Engineer: The target is a bacterial DUF2493 domain-containing protein: MRVAIVGSRDRKDREAVAAAVRALPSGTVVVSGGCDGPDIWAAETARECGLEVVEHLPDLTGCRRRHEYTEAYYARNRVVAADCDQMIAFVNQARKGGTEYTIKQALKAGKPVQIM

The starting antibody Fv, with heavy (HC) and light (LC) chains each numbered sequentially, is: VH: DVQLQESGPSLVKPSQTLSLTCSVTGDSIDEGYWSWIRKFPGNRLEYMGYVNYDGNTKYNPSLKSRISITRDTSKNQYYLDLNSVTTEDTATYYCANNNFEYWGQGTLVTVSA VL: DIVLTQSPATLSVTPGNSVSLSCRASQSVSNKLHWYQQKSHESPRLLIKAASERASGIPSRFSGSGSGTDFTLSINSVETEDFGMYFCQQSYRQPYTFGGGTKLEIK

Here is the predicted structure of the unmutated complex.
């Protein structure tokens, strides 16, 4: 079972992310986007628990302008959403940013999303 | 055409702050990621960090307690501050965009008593 | 940090001959490995991005190959203007790192 852990870099509650990962069944593969905040905290905790971690990093090769960076990050987020069976998302209060895009992609693909 | 040019002092005393300016023409610093790199005597290159279009920074951990990269979008400039320098900070300092396609000419900064 | 090891440190070549420069990463960097040329008193110049893609304006005698940990820059029929330093650089993970360089010099 592949579980994506995603979230806003605005989150400060590292232990909440760690607790969510510790609750995962043994043999779970944690899918991460490698962003600062919940993505990295989840990957770290998963490795400590002996879970496999799959990271999808953005391809920033040749990026110069804001819109190119934006699309590279969105493309990575689409890969994260496609590579999981379900998602746990640590959202910001505003419910804005890249995490919301990733949630949307997962929901469009019929995958369950737990909002934290 | 994008051009970057470093400016600042060529000599800094130990324990002082090394401060450099990168002036960018031909593109807006609000559009990308903008970096500082240095080349030590002996041809070793070190990536120092970036500032991006949102004002977010990422620093090489080897410099994190000493480095600050800032910007002024109204002047289309970004800056390097490196605190508490020693002679080991003597290097040629380059500004570049973060995909390293465009580089400044480089400026030699010597740290000496 | 990801360490990039370039070999040889110095490569002496007669113009017209071909050479290969090696860059080895301490862990996989996928294809996020880039090559730069730096001549005396000049800034680095991007030659190859993403392991194998020539940058704009770079002559076809330059080519790159490899993925993961082992990368090669090839210069077919070296010209006198090609002498100088060559660096590899990874953009897979922060902090970005450079190799120690290979000096290409006239034999």
């Amino acid at each position: 079972m592949r579980v994506a852990i995603v979230g806003s870099r605005d989150r400060k509650d590292r232990e909440a992310v760690a607790a969510a990962v510790r609750a995962l069944p043994s043999g779970t593969v944690v899918v991460s986007g490698g962003c600062d905040g919940p993505d990295i905290w989840a990957a770290e905790t998963a490795r400590e628990c002996g879970l496999e971690v799959v990271e999808h990093l953005p391809d920033l090769t040749g990026c110069r302008r804001r819109h190119e960076y934006t699309e590279a990050y969105y493309a990575r987020n689409r890969v994260v959403a496609a590579d999981c069976d379900q998602m746990i998302a640590f959202v910001n209060q505003a419910r804005k940013g890249g995490t919301e895009y990733t949630i949307k992609q997962a929901l469009k693909a019929g995958k369950p999303v737990q909002i934290m | 055409d994008v051009q970057l040019q470093e400016s600042g002092p060529s000599l800094v005393k130990p324990s002082q702050t090394l401060s450099l300016t990168c002036s960018v023409t031909g593109d807006s610093i609000d559009e990308g990621y903008w970096s500082w790199i240095r080349k030590f005597p002996g041809n070793r290159l070190e990536y120092m960090g970036y500032v991006n279009y949102d004002g977010n920074t990422k620093y090489n951990p080897s410099l994190k307690s000493r480095i600050s990269i800032t910007r002024d979008t109204s002047k289309n400039q970004y800056y390097l501050d490196l605190n508490s320098v020693t002679t080991e900070d003597t290097a040629t300092y380059y500004c570049a965009n973060n995909n390293f396609e465009y580089w400044g000419q480089g400026t030699l900064v010597t740290v000496s008593a | 940090d990801i360490v990039l090891t370039q070999s040889p440190a110095t490569l002496s070549v007669t113009p017209g001959n071909s050479v290969s420069l090696s860059c080895r990463a301490s862990q996989s960097v996928s294809n996020k490995l880039h090559w730069y040329q730096q001549k005396s008193h000049e800034s680095p110049r991007l030659l190859i991005k993403a392991a194998s893609e020539r940058a704009s304006g770079i002559p076809s005698r330059f080519s790159g190959s490899g993925s993961g940990t082992d990368f090669t820059l090839s210069i077919n029929s070296v010209e006198t203007e090609d002498f100088g330093m060559y660096f590899c650089q990874q953009s897979y993970r922060q902090p970005y790192t450079f190799g120690g360089g290979t000096k290409l010099e006239i034999k």

Analyst: All the structures, and every verdict on whether binding rises, falls or holds, come from computation rather than measurement.

Engineer: What does HC Y53E do in CDR-H2?

Analyst: It is expected to hurt badly. In the parent, HC Tyr53 rests against the target's helical residues Arg66 and Tyr69. The mutant has no reliable pose, so its contacts can't be read. Glutamate might seem a good partner for arginine, but the broad aromatic face probably matters more here. We keep tyrosine.

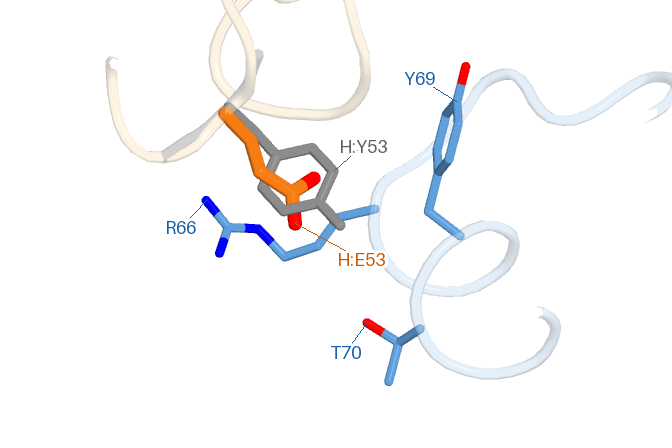
HC Y53E is laid onto the parent's pose near target Arg66, Tyr69 and Thr70, with the old side chain gray, the new one orange and the target's residues blue. Dashes in these pictures mark polar contacts in a single prediction; the text counts only contacts that most of the models share.

Engineer: And HC Y33F, in CDR-H1?

Analyst: The predicted effect is neutral. HC Tyr33 lies against target Tyr69 and hydrogen-bonds to target Tyr73. Phenylalanine keeps the Tyr69 contact and loses the bond, which suggests the hydroxyl adds little. The parent stays.

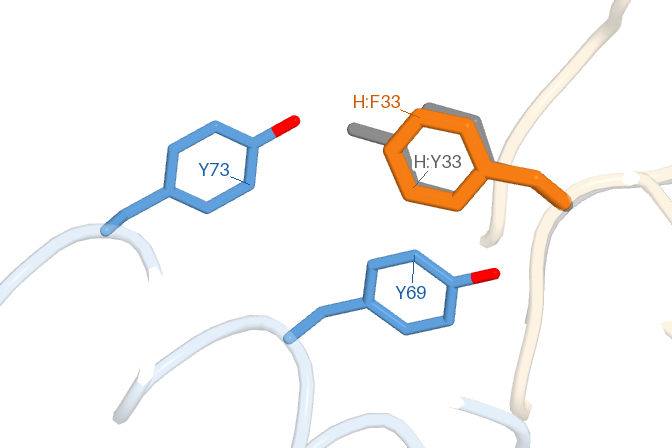
HC Y33F is shown with target Tyr69 and Tyr73.

Engineer: What about HC D30G, in the same loop?

Analyst: It is computed to make little difference. HC Asp30 has a backbone hydrogen bond to target Arg66, while glycine makes no lasting contact with the target. That bond appears dispensable, though removing the side chain gains nothing, so aspartate remains.

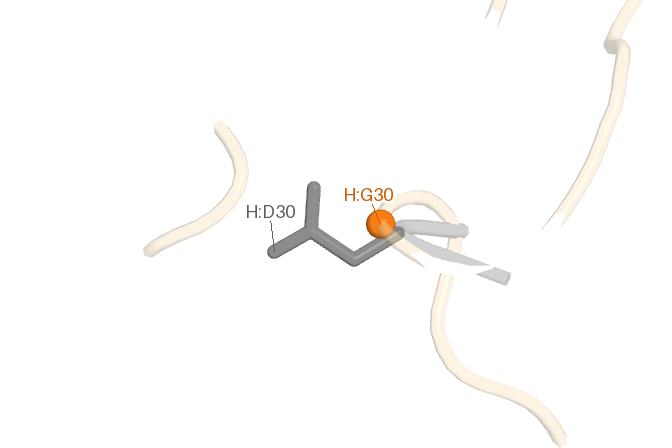
HC D30G is shown with no target residue close enough to be drawn.

Engineer: How does LC K32Y fare in CDR-L1?

Analyst: This mutant is a poorer predicted binder, so we keep lysine. LC Lys32 sits against target Asp59 and forms a salt bridge with it. Tyrosine instead contacts target Leu57 and hydrogen-bonds to its backbone. LC Tyr92 gains a hydrogen bond to target Glu55, but LC Arg93 comes near the like charge of target Arg47, and HC Asp30 and HC Asn99 lose their bonds to target Arg66 and Cys63. Giving up the charge pair seems to unsettle contacts on both chains.

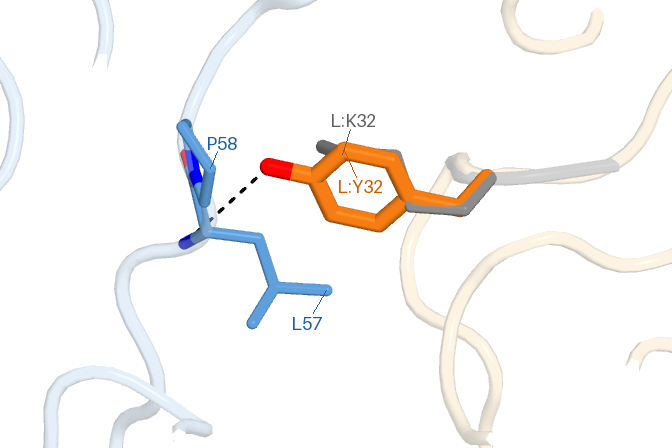
LC K32Y is shown near target Leu57 and Pro58, with the old binder laid onto the new pose.

Engineer: What happens with LC K49A, in the framework?

Analyst: It is expected neither to help nor to hurt. LC Lys49 leans on target Thr61, and alanine has no persistent contact. Unlike LC Lys32, this lysine has no salt bridge to the target to lose, which may explain the tolerance. The parent is unchanged.

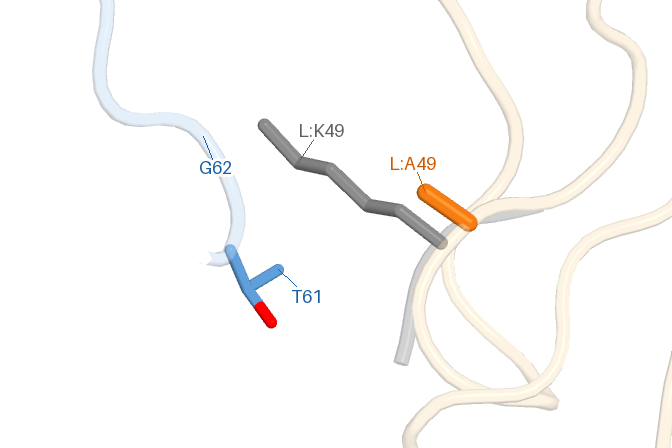
LC K49A is shown with target Thr61 and Gly62.

Engineer: Back in CDR-H1, what does HC G32K do?

Analyst: It is predicted to destabilize the complex. HC Gly32 only grazes target Arg64 and Tyr69. Lysine presses against target Arg65, putting positive charges side by side. HC Glu31 and HC Glu101 gain salt bridges to target Arg66 and Arg64, respectively, but HC Asp27 and HC Glu31 lose their contacts with Arg65, and HC Asp30 loses its bond to Arg66. Repulsion from this run of arginines is a likely cause, perhaps along with crowding. Lysine is not adopted.

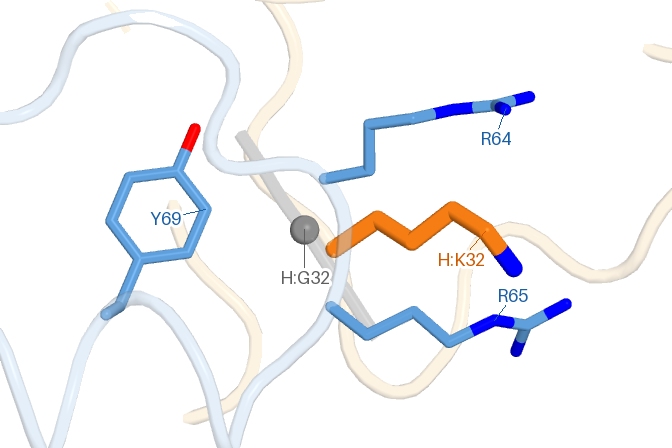
HC G32K is shown with target Arg64, Arg65 and Tyr69.

Engineer: And HC Y33D, next door?

Analyst: The predicted effect is negative, so tyrosine stays. Aspartate still touches target Tyr69 but lacks the hydrogen bond to Tyr73, and HC Glu31 comes away from target Arg65. Phenylalanine also lacks that bond and is tolerated, so the likelier problem is trading an aromatic ring for a small, charged group.

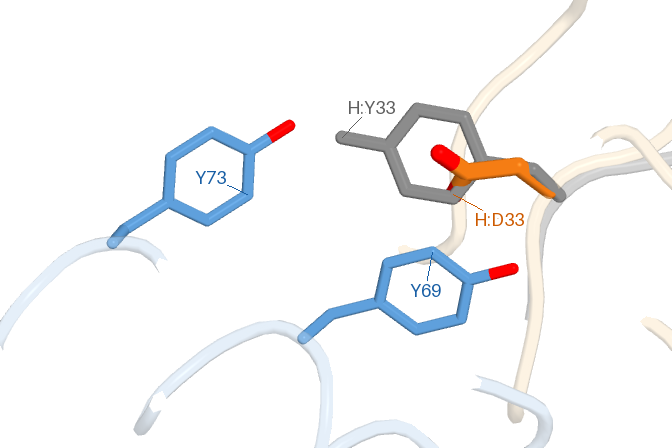
HC Y33D is shown with target Tyr69 and Tyr73.

Engineer: What about HC N98L, in CDR-H3?

Analyst: This replacement is computed to be favorable, and the mutant becomes the parent. HC Asn98 only brushes target Tyr69, and leucine only brushes Leu60 and Tyr69, so direct contact explains little. Nearby, HC Asn99 gains a hydrogen bond to the backbone of target Leu60, and HC Glu101 gains a salt bridge to target Arg64. A nonpolar side chain may suit those two greasy neighbors and help settle the loop.

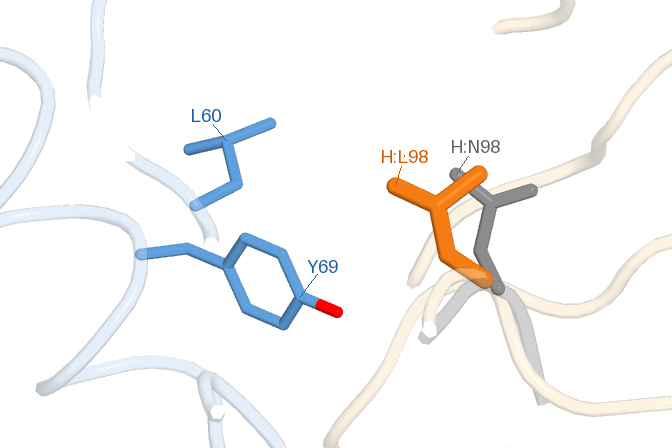
HC N98L is shown with target Leu60 and Tyr69.

Engineer: With leucine in place, how does HC E31D do in CDR-H1?

Analyst: Predicted binding is about the same. HC Glu31 lies along target Arg65 and hydrogen-bonds to the Arg66 backbone through both its side chain and its own backbone. The shorter aspartate loses the backbone-to-backbone bond, keeps the rest and adds a salt bridge to Arg65. The exchange seems to balance out, and we retain glutamate.

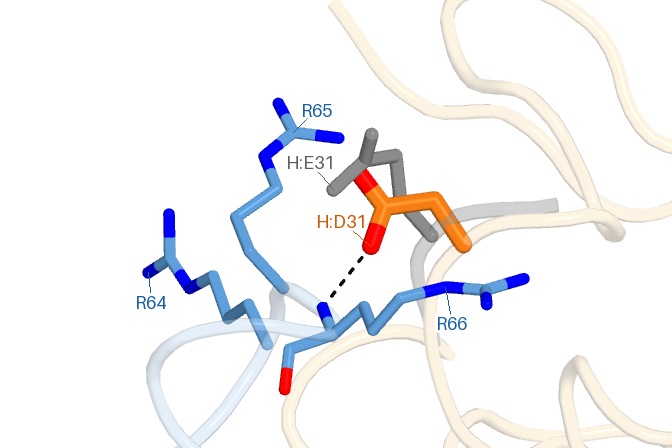
HC E31D is shown with target Arg64, Arg65 and Arg66.

Engineer: What does HC N99G do in CDR-H3?

Analyst: It is predicted to destabilize the complex severely. HC Asn99 hydrogen-bonds to the backbone of target Leu60 and Cys63, while the mutant's placement is too uncertain to describe. An amide is well suited to gripping a loop's exposed backbone, and removing it probably takes away an anchor. Asparagine stays.

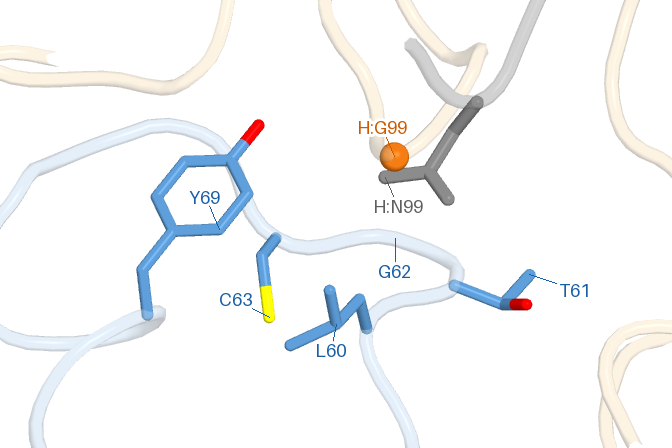
HC N99G is shown with target Leu60, Thr61, Gly62, Cys63 and Tyr69.

Engineer: And LC Y92L, in CDR-L3?

Analyst: The mutant is neither a better nor a poorer predicted binder. Tyrosine and leucine both nestle against target Leu57, so a nonpolar surface seems sufficient here. HC Glu31 also picks up a salt bridge to target Arg65, with no evident benefit. The parent keeps its tyrosine.

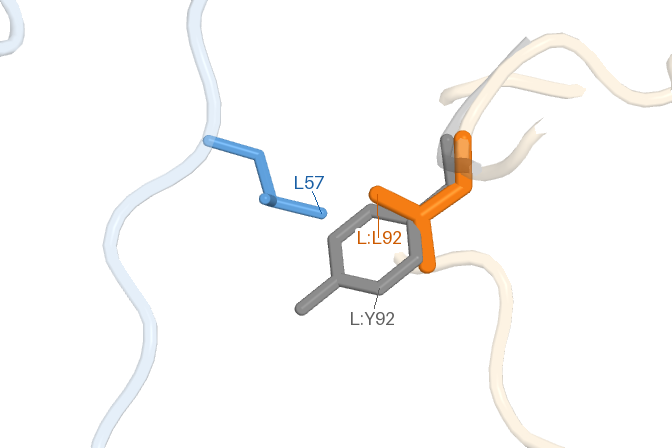
LC Y92L is shown with target Leu57.

Engineer: How about HC D27E, in CDR-H1?

Analyst: The computed effect is negligible. HC Asp27 forms a salt bridge with target Arg65, whereas the longer glutamate only skims Arg64 and Arg65. Keeping a negative charge nearby may be enough, or this pairing may simply contribute little. We stay with aspartate.

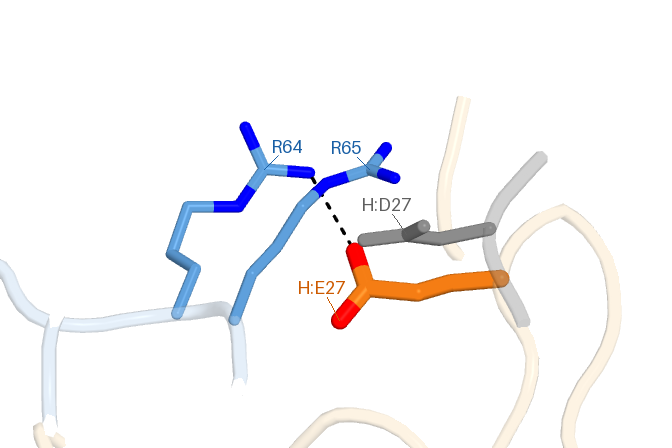
HC D27E is shown with target Arg64 and Arg65.

Engineer: What does HC Y33F do now that the parent carries HC Leu98?

Analyst: Again the predicted effect is neutral. The hydrogen bond to target Tyr73 goes, and this time phenylalanine rests against both Tyr69 and Tyr73. That supports the idea that the ring is the useful part. The replacement is not carried forward.

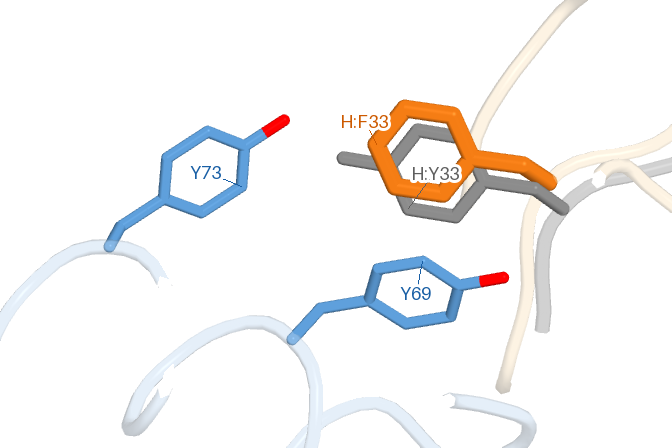
HC Y33F, in the HC Leu98 background, is shown with target Tyr69 and Tyr73.

Engineer: And HC N99F, in CDR-H3?

Analyst: It is computed to be strongly unfavorable. Phenylalanine lies against target Leu60 and Thr61, but its ring cannot reproduce asparagine's hydrogen bonds to the Leu60 and Cys63 backbone. Since both deleting and enlarging the side chain do so poorly, the position probably needs that compact polar group. We keep asparagine.

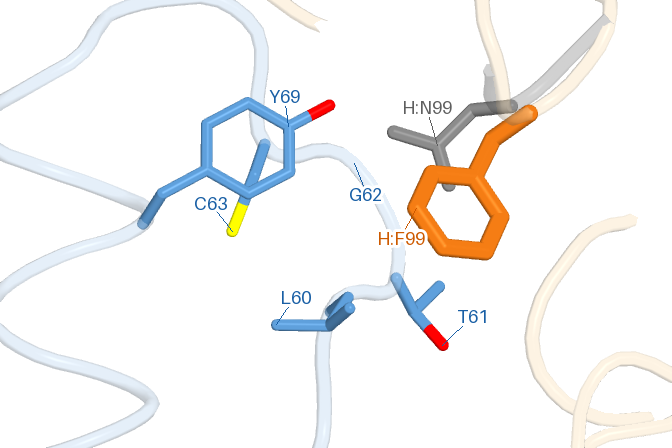
HC N99F is shown with target Leu60, Thr61, Gly62, Cys63 and Tyr69.

Engineer: What comes of HC G32D, in CDR-H1?

Analyst: It is expected to help, and this mutant is the new parent. Where glycine hardly reaches target Arg64 and Tyr69, aspartate fits against both, forming a salt bridge with the arginine and a hydrogen bond with the tyrosine. HC Asp27 also pairs with Arg64, HC Leu98 closes onto Tyr69, and HC Asn99 meets target Thr61. HC Glu101 loses its salt bridge to Arg64, and HC Tyr102 its hydrogen bond to the same residue. A short acid seems to complement this positive patch, which fits the poor result with lysine.

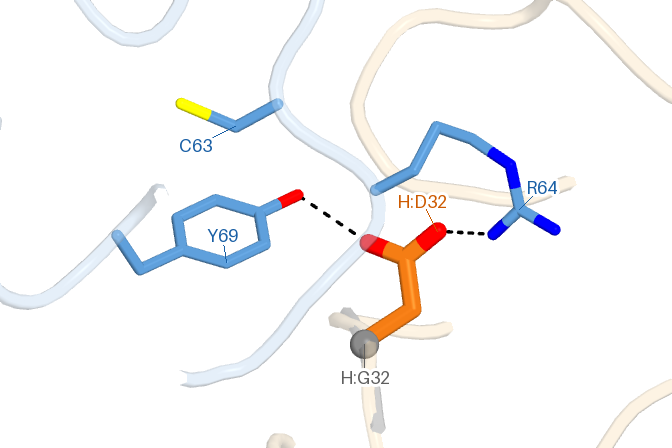
HC G32D is shown with target Cys63, Arg64 and Tyr69.

Engineer: From there, what does HC D32L do?

Analyst: The mutant is a much poorer predicted binder. Leucine still touches target Arg64, but the salt bridge and the contacts with Tyr69 disappear. HC Asp27 lets go of Arg64, and HC Asp30 loses its backbone bond and a salt bridge to target Arg66, although HC Glu101 pairs with Arg64 again. Leucine branches much like aspartate, so charge and hydrogen bonding, more than filling space, probably explain aspartate's advantage. The parent keeps it.

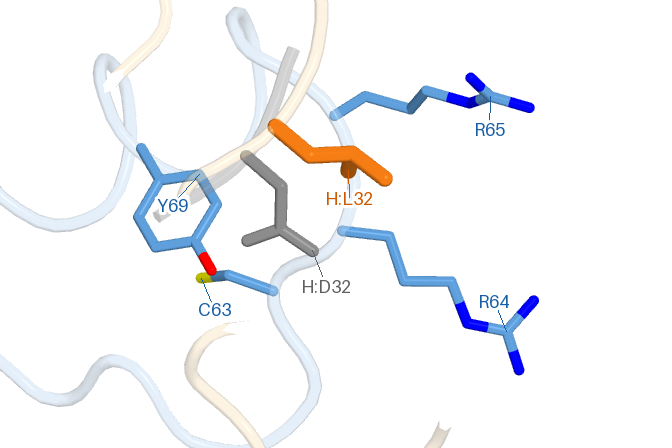
HC D32L is shown with target Cys63, Arg64, Arg65 and Tyr69.

Engineer: What about HC E101D, in CDR-H3?

Analyst: It is predicted to leave the complex about as stable. HC Glu101 sits at the fringe of target Gly62 and Arg64, and aspartate only brushes Arg64. HC Leu98 gains contact with target Leu60, and HC Tyr102 regains its hydrogen bond to Arg64. With so little direct contact, the acid's length seems unimportant, and glutamate remains.

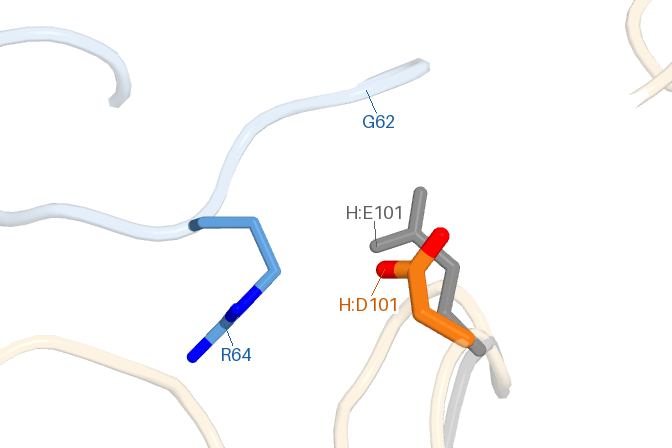
HC E101D is shown with target Gly62 and Arg64.

Engineer: And HC N56E, in CDR-H2?

Analyst: The predicted effect is essentially nil, so it is not adopted. HC Asn56 just reaches target Arg9, glutamate forms a salt bridge with it, and HC Leu98 gains contact with target Leu60. The contacts don't explain the lack of benefit, though an exposed charge pair often barely repays the cost of shedding water.

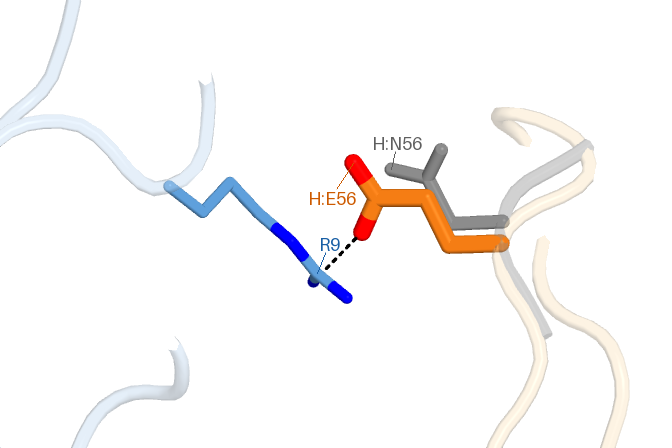
HC N56E is shown with target Arg9.

Engineer: Which design comes out best overall?

Analyst: The one carrying HC N98L and HC G32D. It is a far better predicted binder than the start, and its interface is modelled with confidence. Its sequence is: VH: DVQLQESGPSLVKPSQTLSLTCSVTGDSIDEDYWSWIRKFPGNRLEYMGYVNYDGNTKYNPSLKSRISITRDTSKNQYYLDLNSVTTEDTATYYCANLNFEYWGQGTLVTVSA VL: DIVLTQSPATLSVTPGNSVSLSCRASQSVSNKLHWYQQKSHESPRLLIKAASERASGIPSRFSGSGSGTDFTLSINSVETEDFGMYFCQQSYRQPYTFGGGTKLEIK

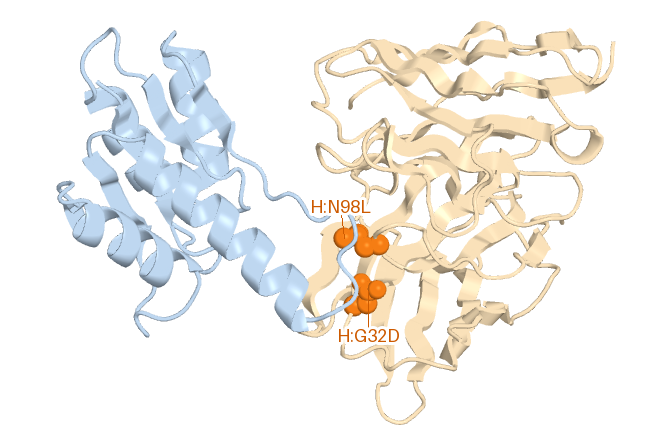
The whole final complex is shown with the target pale blue, the binder pale orange, and the side chains changed by HC G32D and HC N98L as orange spheres.

Engineer: What does this target want from a binder?

Analyst: The predictions favor acidic side chains facing the target's Arg64, Arg65 and Arg66, particularly aspartate at HC 32, which engages both Arg64 and Tyr69. Around target Tyr69, they favor aromatic rings at HC 33 and HC 53 and leucine at HC 98. They also favor asparagine at HC 99 to hold the backbone of target Leu60 and Cys63, and lysine at LC 32 to pair with target Asp59.

The tested replacements at HC 27, 30, 31, 56 and 101 and at LC 49 and 92 are tolerated without predicted gain. The salt bridges from HC Asp54, HC Lys58 and LC Arg93 to target Arg66, Asp36 and Glu55, respectively, remain untested.

The predictions argue against lysine or leucine at HC 32, glycine or phenylalanine at HC 99, and tyrosine at LC 32. They also argue against swapping the rings at HC 33 and HC 53 for acids, however positive the neighboring target surface looks.